Scientist: The target is a bacterial DUF433 domain-containing protein, and the binder is an antibody Fv, numbered sequentially along each chain.

Target sequence: MLGFDRITFDPRIMAGQACIRGMRVPVSLILNLVANGKTVAEIIEDYPYLEPEDIQQSLMYAAWLAREQVYPIVGEKAG

Starting binder: VH: QITLKESGPTLVKPTQTLTLTCTVSGFSVKDNIIHWIRQPPGKALEWLGVIFREDRKRYNAAFMSRLTITKDNSKNQVVLTMNNMDPVDTATYYCARFNIPLNAFDYWGQGTLVTVSS VL: DIQMTQSPSSLSASVGDRVTITCKASQDIDDYLAWYQQKPGKAPKLLIYNADTRYTGVPDRFSGSGYGTDFTFTISSLQPEDIATYFCQQSDKLPLTFGQGTKLEIK

Predicted complex (target, then binder):
């Protein structure tokens, strides 16, 4: 994953889910914690091996995945 | 070669302050996570605290009021300071590297026995 | 704090025997459990991490299993060089906590 050096995909770890730096901490867990109102400090209190940038990259990764794509219309080639 | 080595006094009087230095070779303390752990004679290992890569610290609540962990990235050293030593603090003191993907300590220092007595 | 209760406290076995040591956590720690070997006067050495995975260079006679609160460490065929004390350690929550250890001797 270009630009997301803290996000890892290892088939031996959580079936290849996006995780943080080889830890068994999936990006989805971090997103759920943030979505339920946890602050960065509260998350790190509960997951002390996480760093603030891990949380920032998780959010940016989710934003990258959620980006609306313009689907090509049939016959739209010469772009 | 990865090594950690604890150094400091081996005999401390009650009420004195203990300072131990963990000198690391083969990896940088800047980029790694170092814990302090002790083992009283004949007893279980006892976790003291941790210093993280970004210099954040966590301490065992039982020692929190008298325990400080610091590091010096330029000397590749981690320092444990424990105030108000008591004979019950007699133990072998270890520094160890926590390997995050393994969720375990992959390298330990040799340990240093600290005796607290009058 | 998560209490780790290890049994037996000591064990005597013959070369070639299967040896089993157990470790119980006071609350669910998933598989965040490691096993260490400690010889007299030496620091612990990592054998098993994540409950069931052998660390690099560890002979395959050493194995671990378990999930949740109940964990087992096994030496399938005891060798003379396996005389040591064995500890479990949970890495789920700070403070990290250790079992009291099992002293293993060869009879």

What does the site look like?

Colleague: It is mostly loops, with a few helix residues. Target Y49 lies against heavy I33, H35, F52, F98 and I100, and the site's charged residues include target R6, R21, R24, E45 and E51. None of these binders has been made or assayed, so structures and outcomes alike are computed.

Scientist: Call the best design so far the reference. What does heavy R53Y + F98H do to the starting one?

Colleague: Heavy R53 forms a salt bridge with target E51, close to the positive target R6 and R21, while heavy F98 rests on target Y49. Predicted affinity decreases sharply, and the mutant has no reliable binding position. Losing the charge pair or making the ring more polar could each be responsible.

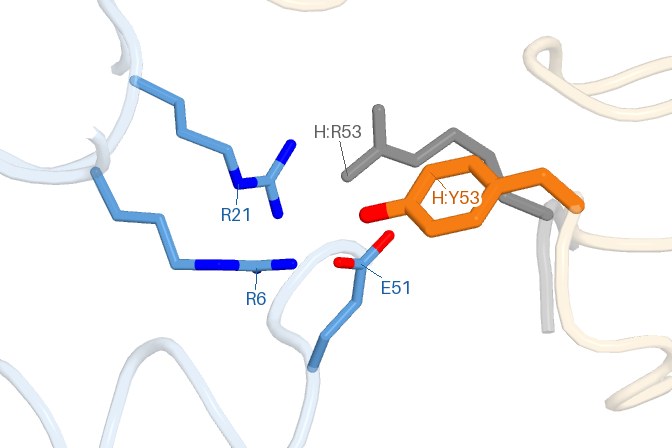
Heavy R53Y is overlaid on the reference pose, with the old side chain gray, the new one orange, and target R6, R21 and E51 blue. These views use one predicted model apiece and draw its polar contacts as dashes; a bond that most other predictions lack is treated as absent in the text.

Scientist: How about heavy I33N + F98N?

Colleague: Both original residues press against target Y49. This mutant is expected to be a far weaker binder. Its contacts are uncertain, but two small polar amides are probably poor substitutes for hydrophobic surfaces around a tyrosine ring.

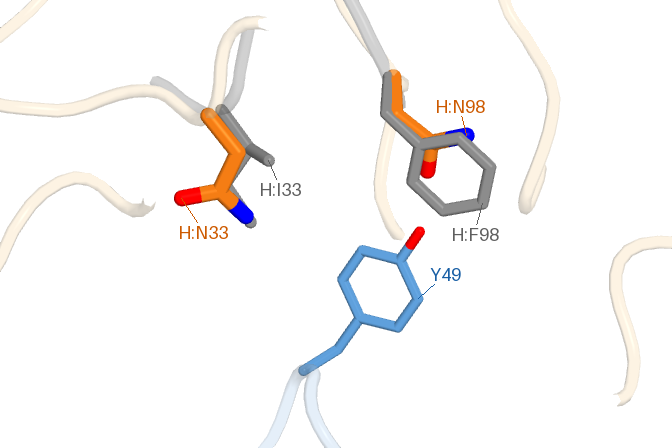
Heavy I33N + F98N is laid onto the reference pose beside target Y49.

Scientist: What happens with heavy E54D?

Colleague: Heavy E54, in CDR-H2, sits near target E51, another negative charge. Predicted binding is essentially unchanged, so the reference stays. The shorter aspartate only grazes target E51 and P52, and heavy R58 loses its hydrogen bond to the target I44 backbone. Any relief from repulsion may be offset by that loss.

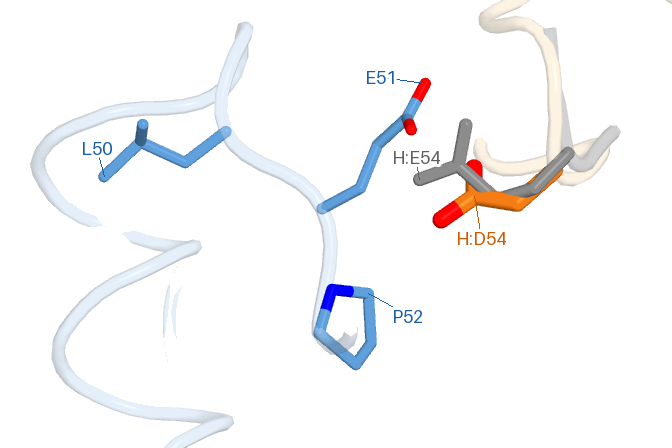
Heavy E54D appears with target L50, E51 and P52.

Scientist: And heavy R53Y + light L96Y?

Colleague: Heavy R53 pairs with target E51, and light L96, in CDR-L3, just brushes target Y49. The predicted effect is strongly negative, with no dependable placement on the target. Both mutants containing heavy R53Y fare badly, which casts suspicion on the lost salt bridge, although neither isolates that swap.

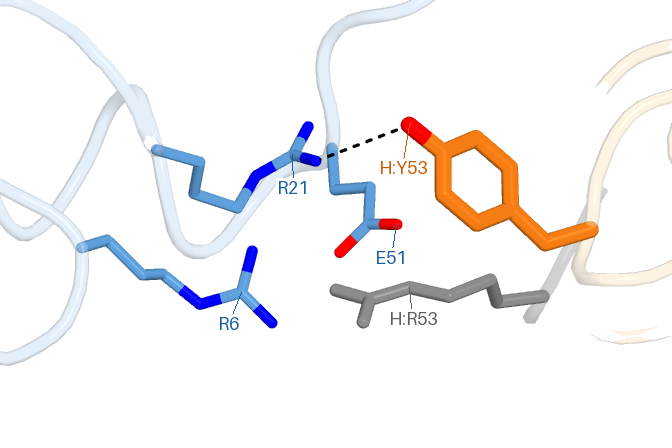
Heavy R53Y is shown near target R6, R21 and E51.

Scientist: What does heavy E54D + I100L give?

Colleague: Heavy E54 neighbours target E51, and heavy I100, in CDR-H3, lies against target M23 and Y49. Predicted affinity increases, and both swaps enter the reference. The leucine keeps the same partners, the aspartate remains near target E51, and heavy P101 now settles against target G22. Since heavy E54D alone is neutral, the leucine is the likely contributor, perhaps because its different branching lets the loop sit more snugly.

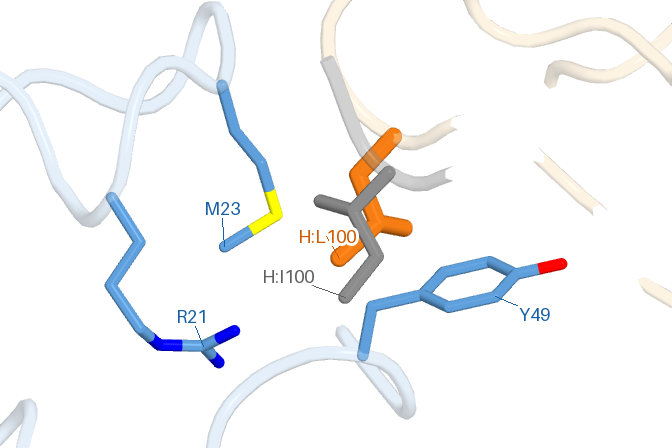
Heavy I100L is drawn with target R21, M23 and Y49.

Scientist: From there, what about light L96T?

Colleague: That leucine makes only glancing contact with target Y49. The mutant outperforms the reference in silico, so the swap is carried forward. The threonine has no persistent contact with the target, and the contacts don't explain the gain. A smaller side chain might leave its neighbours more room.

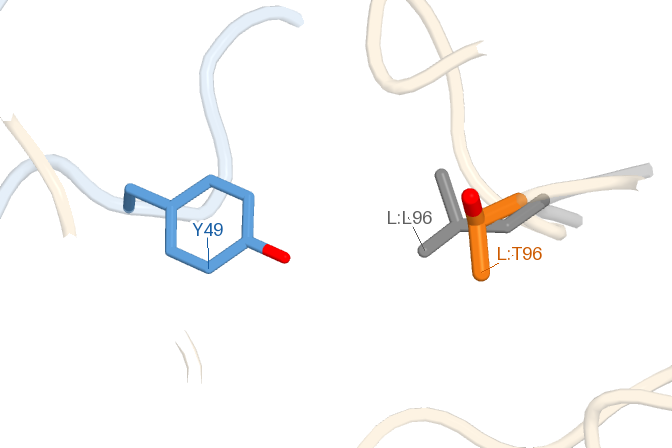
Light L96T is shown alongside target Y49.

Scientist: How does heavy R58Y + P101L fare?

Colleague: Heavy R58, in CDR-H2, forms a salt bridge with target E45, hydrogen-bonds to the backbone of target I44 and E45, and leans on target E45 and P48. Heavy P101 touches target G22. Predicted binding is greatly reduced, and no trustworthy complex emerges. Tyrosine cannot reproduce arginine's charge or its several hydrogen-bond donors, which may matter here, but replacing the proline could also contribute.

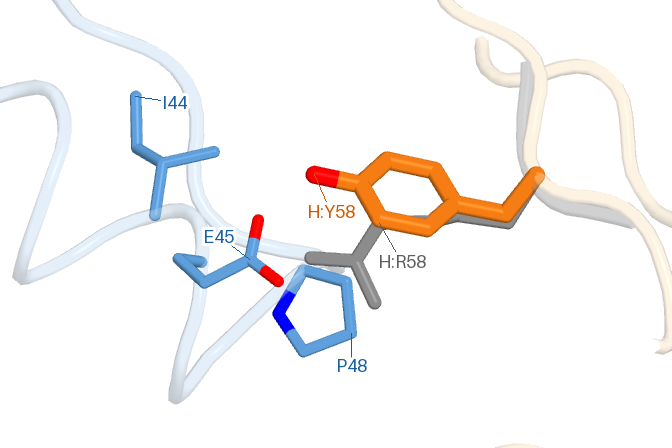
Heavy R58Y is superimposed on the reference pose near target I44, E45 and P48.

Scientist: And heavy R58E + light T53N?

Colleague: Heavy R58 has those same contacts around target E45, while light T53, in CDR-L2, has no lasting target contact. The mutant underperforms by a wide margin in silico. Its placement is unresolved, but a glutamate facing target E45 would plausibly turn attraction into repulsion. The light swap's share cannot be separated out.

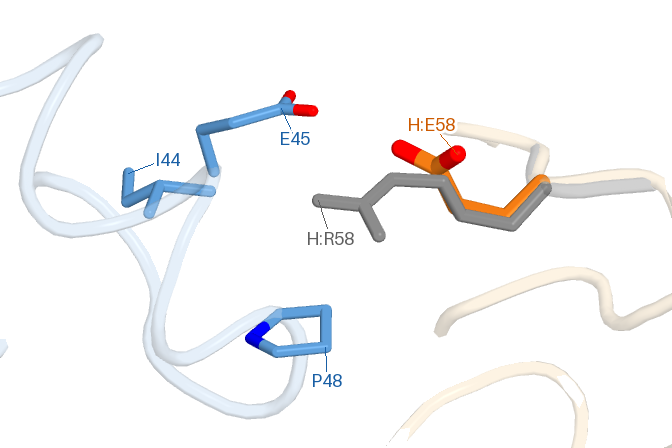
Heavy R58E is laid onto the reference pose with target I44, E45 and P48.

Scientist: What comes of heavy F52I + L100F?

Colleague: Heavy F52 rests against target P48 and Y49, and heavy L100 against target M23 and Y49. Predicted affinity decreases steeply, leaving no credible binding geometry. Both positions stay hydrophobic, so shape probably matters: one loses a flat ring, and the other gains a ring that may not fit.

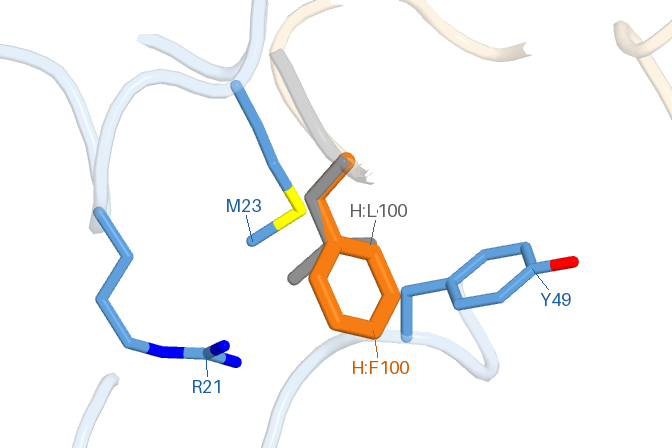
Heavy L100F is overlaid on the reference pose beside target R21, M23 and Y49.

Scientist: What about heavy R53K + D54R?

Colleague: In this reference, heavy R53 bridges to target E51 and also lies against target R21, while heavy D54 sits near target E51. The predicted effect is negative and large, and the new contacts cannot be assigned. Lysine may miss arginine's geometry, or the added positive charge may be repelled by target R6 and R21.

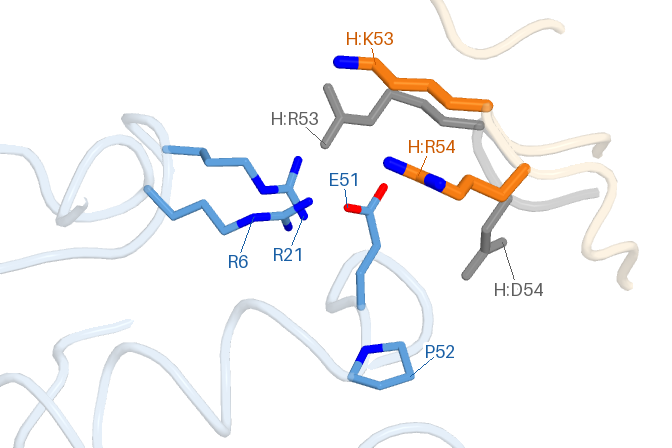
Heavy R53K + D54R is placed on the reference pose among target R6, R21, E51 and P52.

Scientist: How does heavy P101L + light Y32Q compare?

Colleague: Heavy P101 contacts target G22, and light Y32, in CDR-L1, lies along target R24. Predicted binding is reduced. The leucine still reaches target G22, but the glutamine hardly meets target R24. Losing an aromatic face against that arginine is a plausible cost, though the proline swap may share the blame.

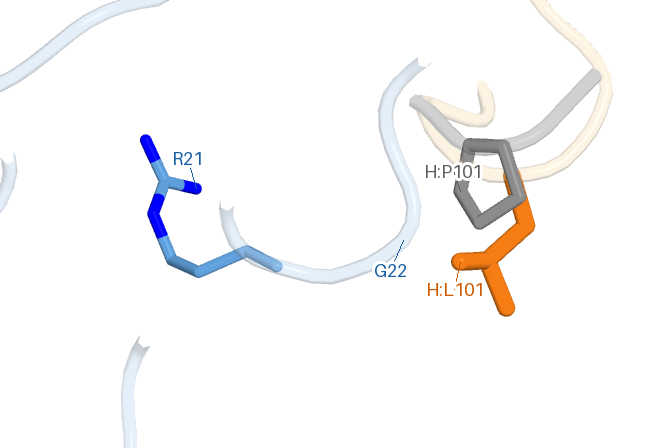
Heavy P101L appears beside target R21 and G22.

Scientist: And heavy R53F + D54V?

Colleague: Both original residues sit by target E51, the arginine opposite in charge and the aspartate alike. This mutant is expected to be a much weaker binder, and its position on the target is uncertain. Two hydrophobic side chains probably suit this charged patch poorly, and neither can form the salt bridge.

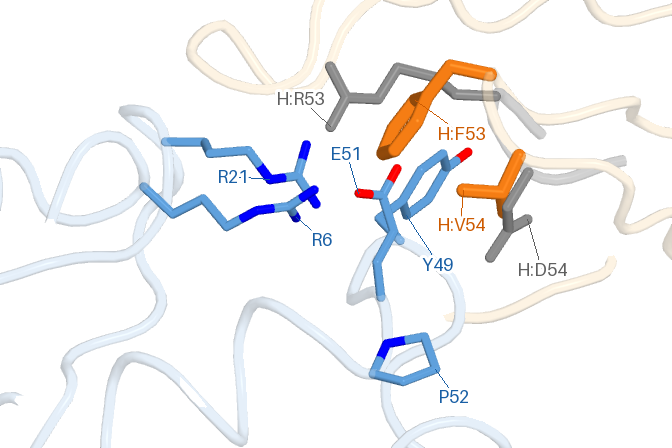
Heavy R53F + D54V is superimposed on the reference pose with target R6, R21, Y49, E51 and P52.

Scientist: What happens with heavy I33V + P101G?

Colleague: Heavy I33, in CDR-H1, touches target Y49, and heavy P101 touches target G22. Predicted binding is improved, and the reference takes on both swaps. The valine still meets target Y49, the glycine only skims target G22, and heavy R58 loses its hydrogen bond to the target I44 backbone. Those contacts don't account for the gain. A trimmer side chain or a more flexible loop might help, but neither swap can be credited alone.

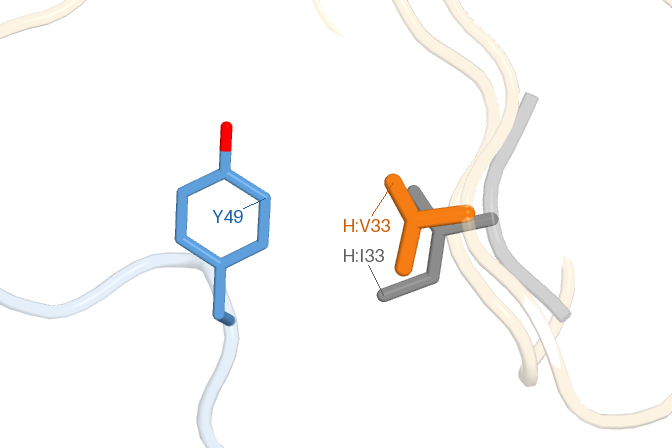
Heavy I33V is drawn next to target Y49.

Scientist: What does heavy D54V + R56L do?

Colleague: Heavy D54 is near target E51, and heavy R56 hydrogen-bonds to the backbone of target P48 and L50. In silico, the mutant underperforms severely and finds no convincing binding position. A leucine side chain cannot donate those hydrogen bonds, a likely cost, although the valine's effect is not isolated.

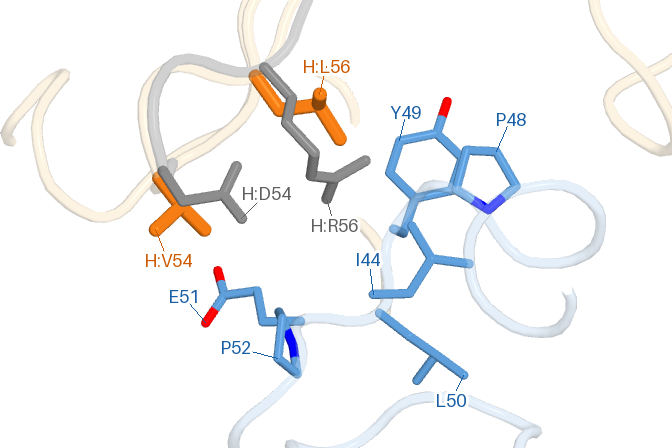
Heavy D54V + R56L is laid onto the reference pose near target I44, P48, Y49, L50, E51 and P52.

Scientist: And heavy R53I?

Colleague: The arginine still pairs with target E51 and rests against target R21. Predicted affinity decreases greatly, with no reliable complex to inspect. This single swap shows that the predictions depend on heavy R53 despite the positive target residues nearby. Its reach and its particular salt-bridge geometry probably outweigh that repulsion.

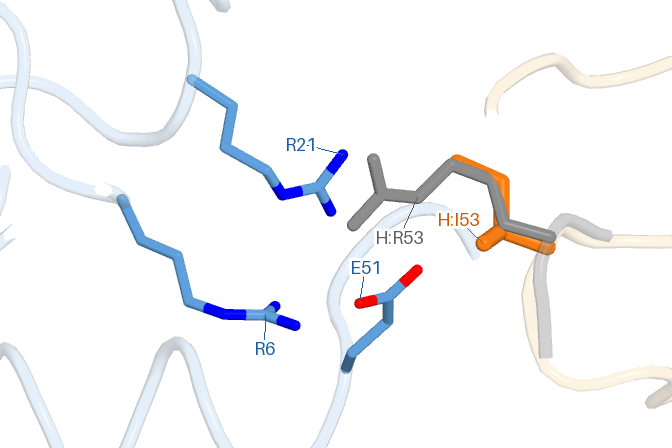
Heavy R53I is overlaid on the reference pose with target R6, R21 and E51.

Scientist: Which design comes out best overall?

Colleague: The one carrying heavy I33V + E54D + I100L + P101G and light L96T. It is expected to be a far stronger binder than the start, and its interface is modelled with confidence.

Its sequence: VH: QITLKESGPTLVKPTQTLTLTCTVSGFSVKDNVIHWIRQPPGKALEWLGVIFRDDRKRYNAAFMSRLTITKDNSKNQVVLTMNNMDPVDTATYYCARFNLGLNAFDYWGQGTLVTVSS VL: DIQMTQSPSSLSASVGDRVTITCKASQDIDDYLAWYQQKPGKAPKLLIYNADTRYTGVPDRFSGSGYGTDFTFTISSLQPEDIATYFCQQSDKLPTTFGQGTKLEIK

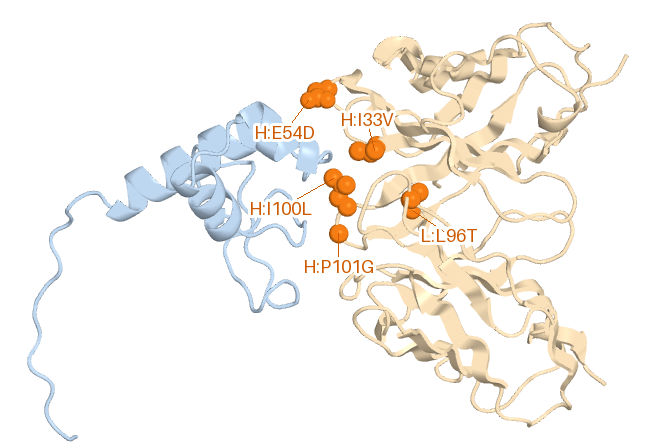
The whole final complex shows the target in pale blue and the binder in pale orange, with side chains that differ from the start as orange spheres.

Scientist: So what does this target want from a binder?

Colleague: The predictions favor a fitted, mostly hydrophobic cradle for target Y49: aliphatic heavy V33 and L100, aromatic heavy F52 and F98, and a hydrogen bond from heavy H35. Heavy L100 also covers target M23, while heavy F52 and light L94 meet target P48.

Around that core, they favor arginines in CDR-H2, with heavy R53 pairing with target E51, heavy R58 with target E45, and heavy R56 bonding to the backbone of target P48 and L50. Target R24 is met by acidic light D31 and aromatic light Y32. Threonine is preferred over leucine at light 96, and glycine is accepted at heavy 101 alongside heavy V33.

They disfavor replacing those arginines, putting polar residues at heavy 33 and 98, or exchanging aromatic and aliphatic shapes at heavy 52 and 100. Of these warnings, only the one for heavy R53 rests on a single swap; the others are inferred from pairs.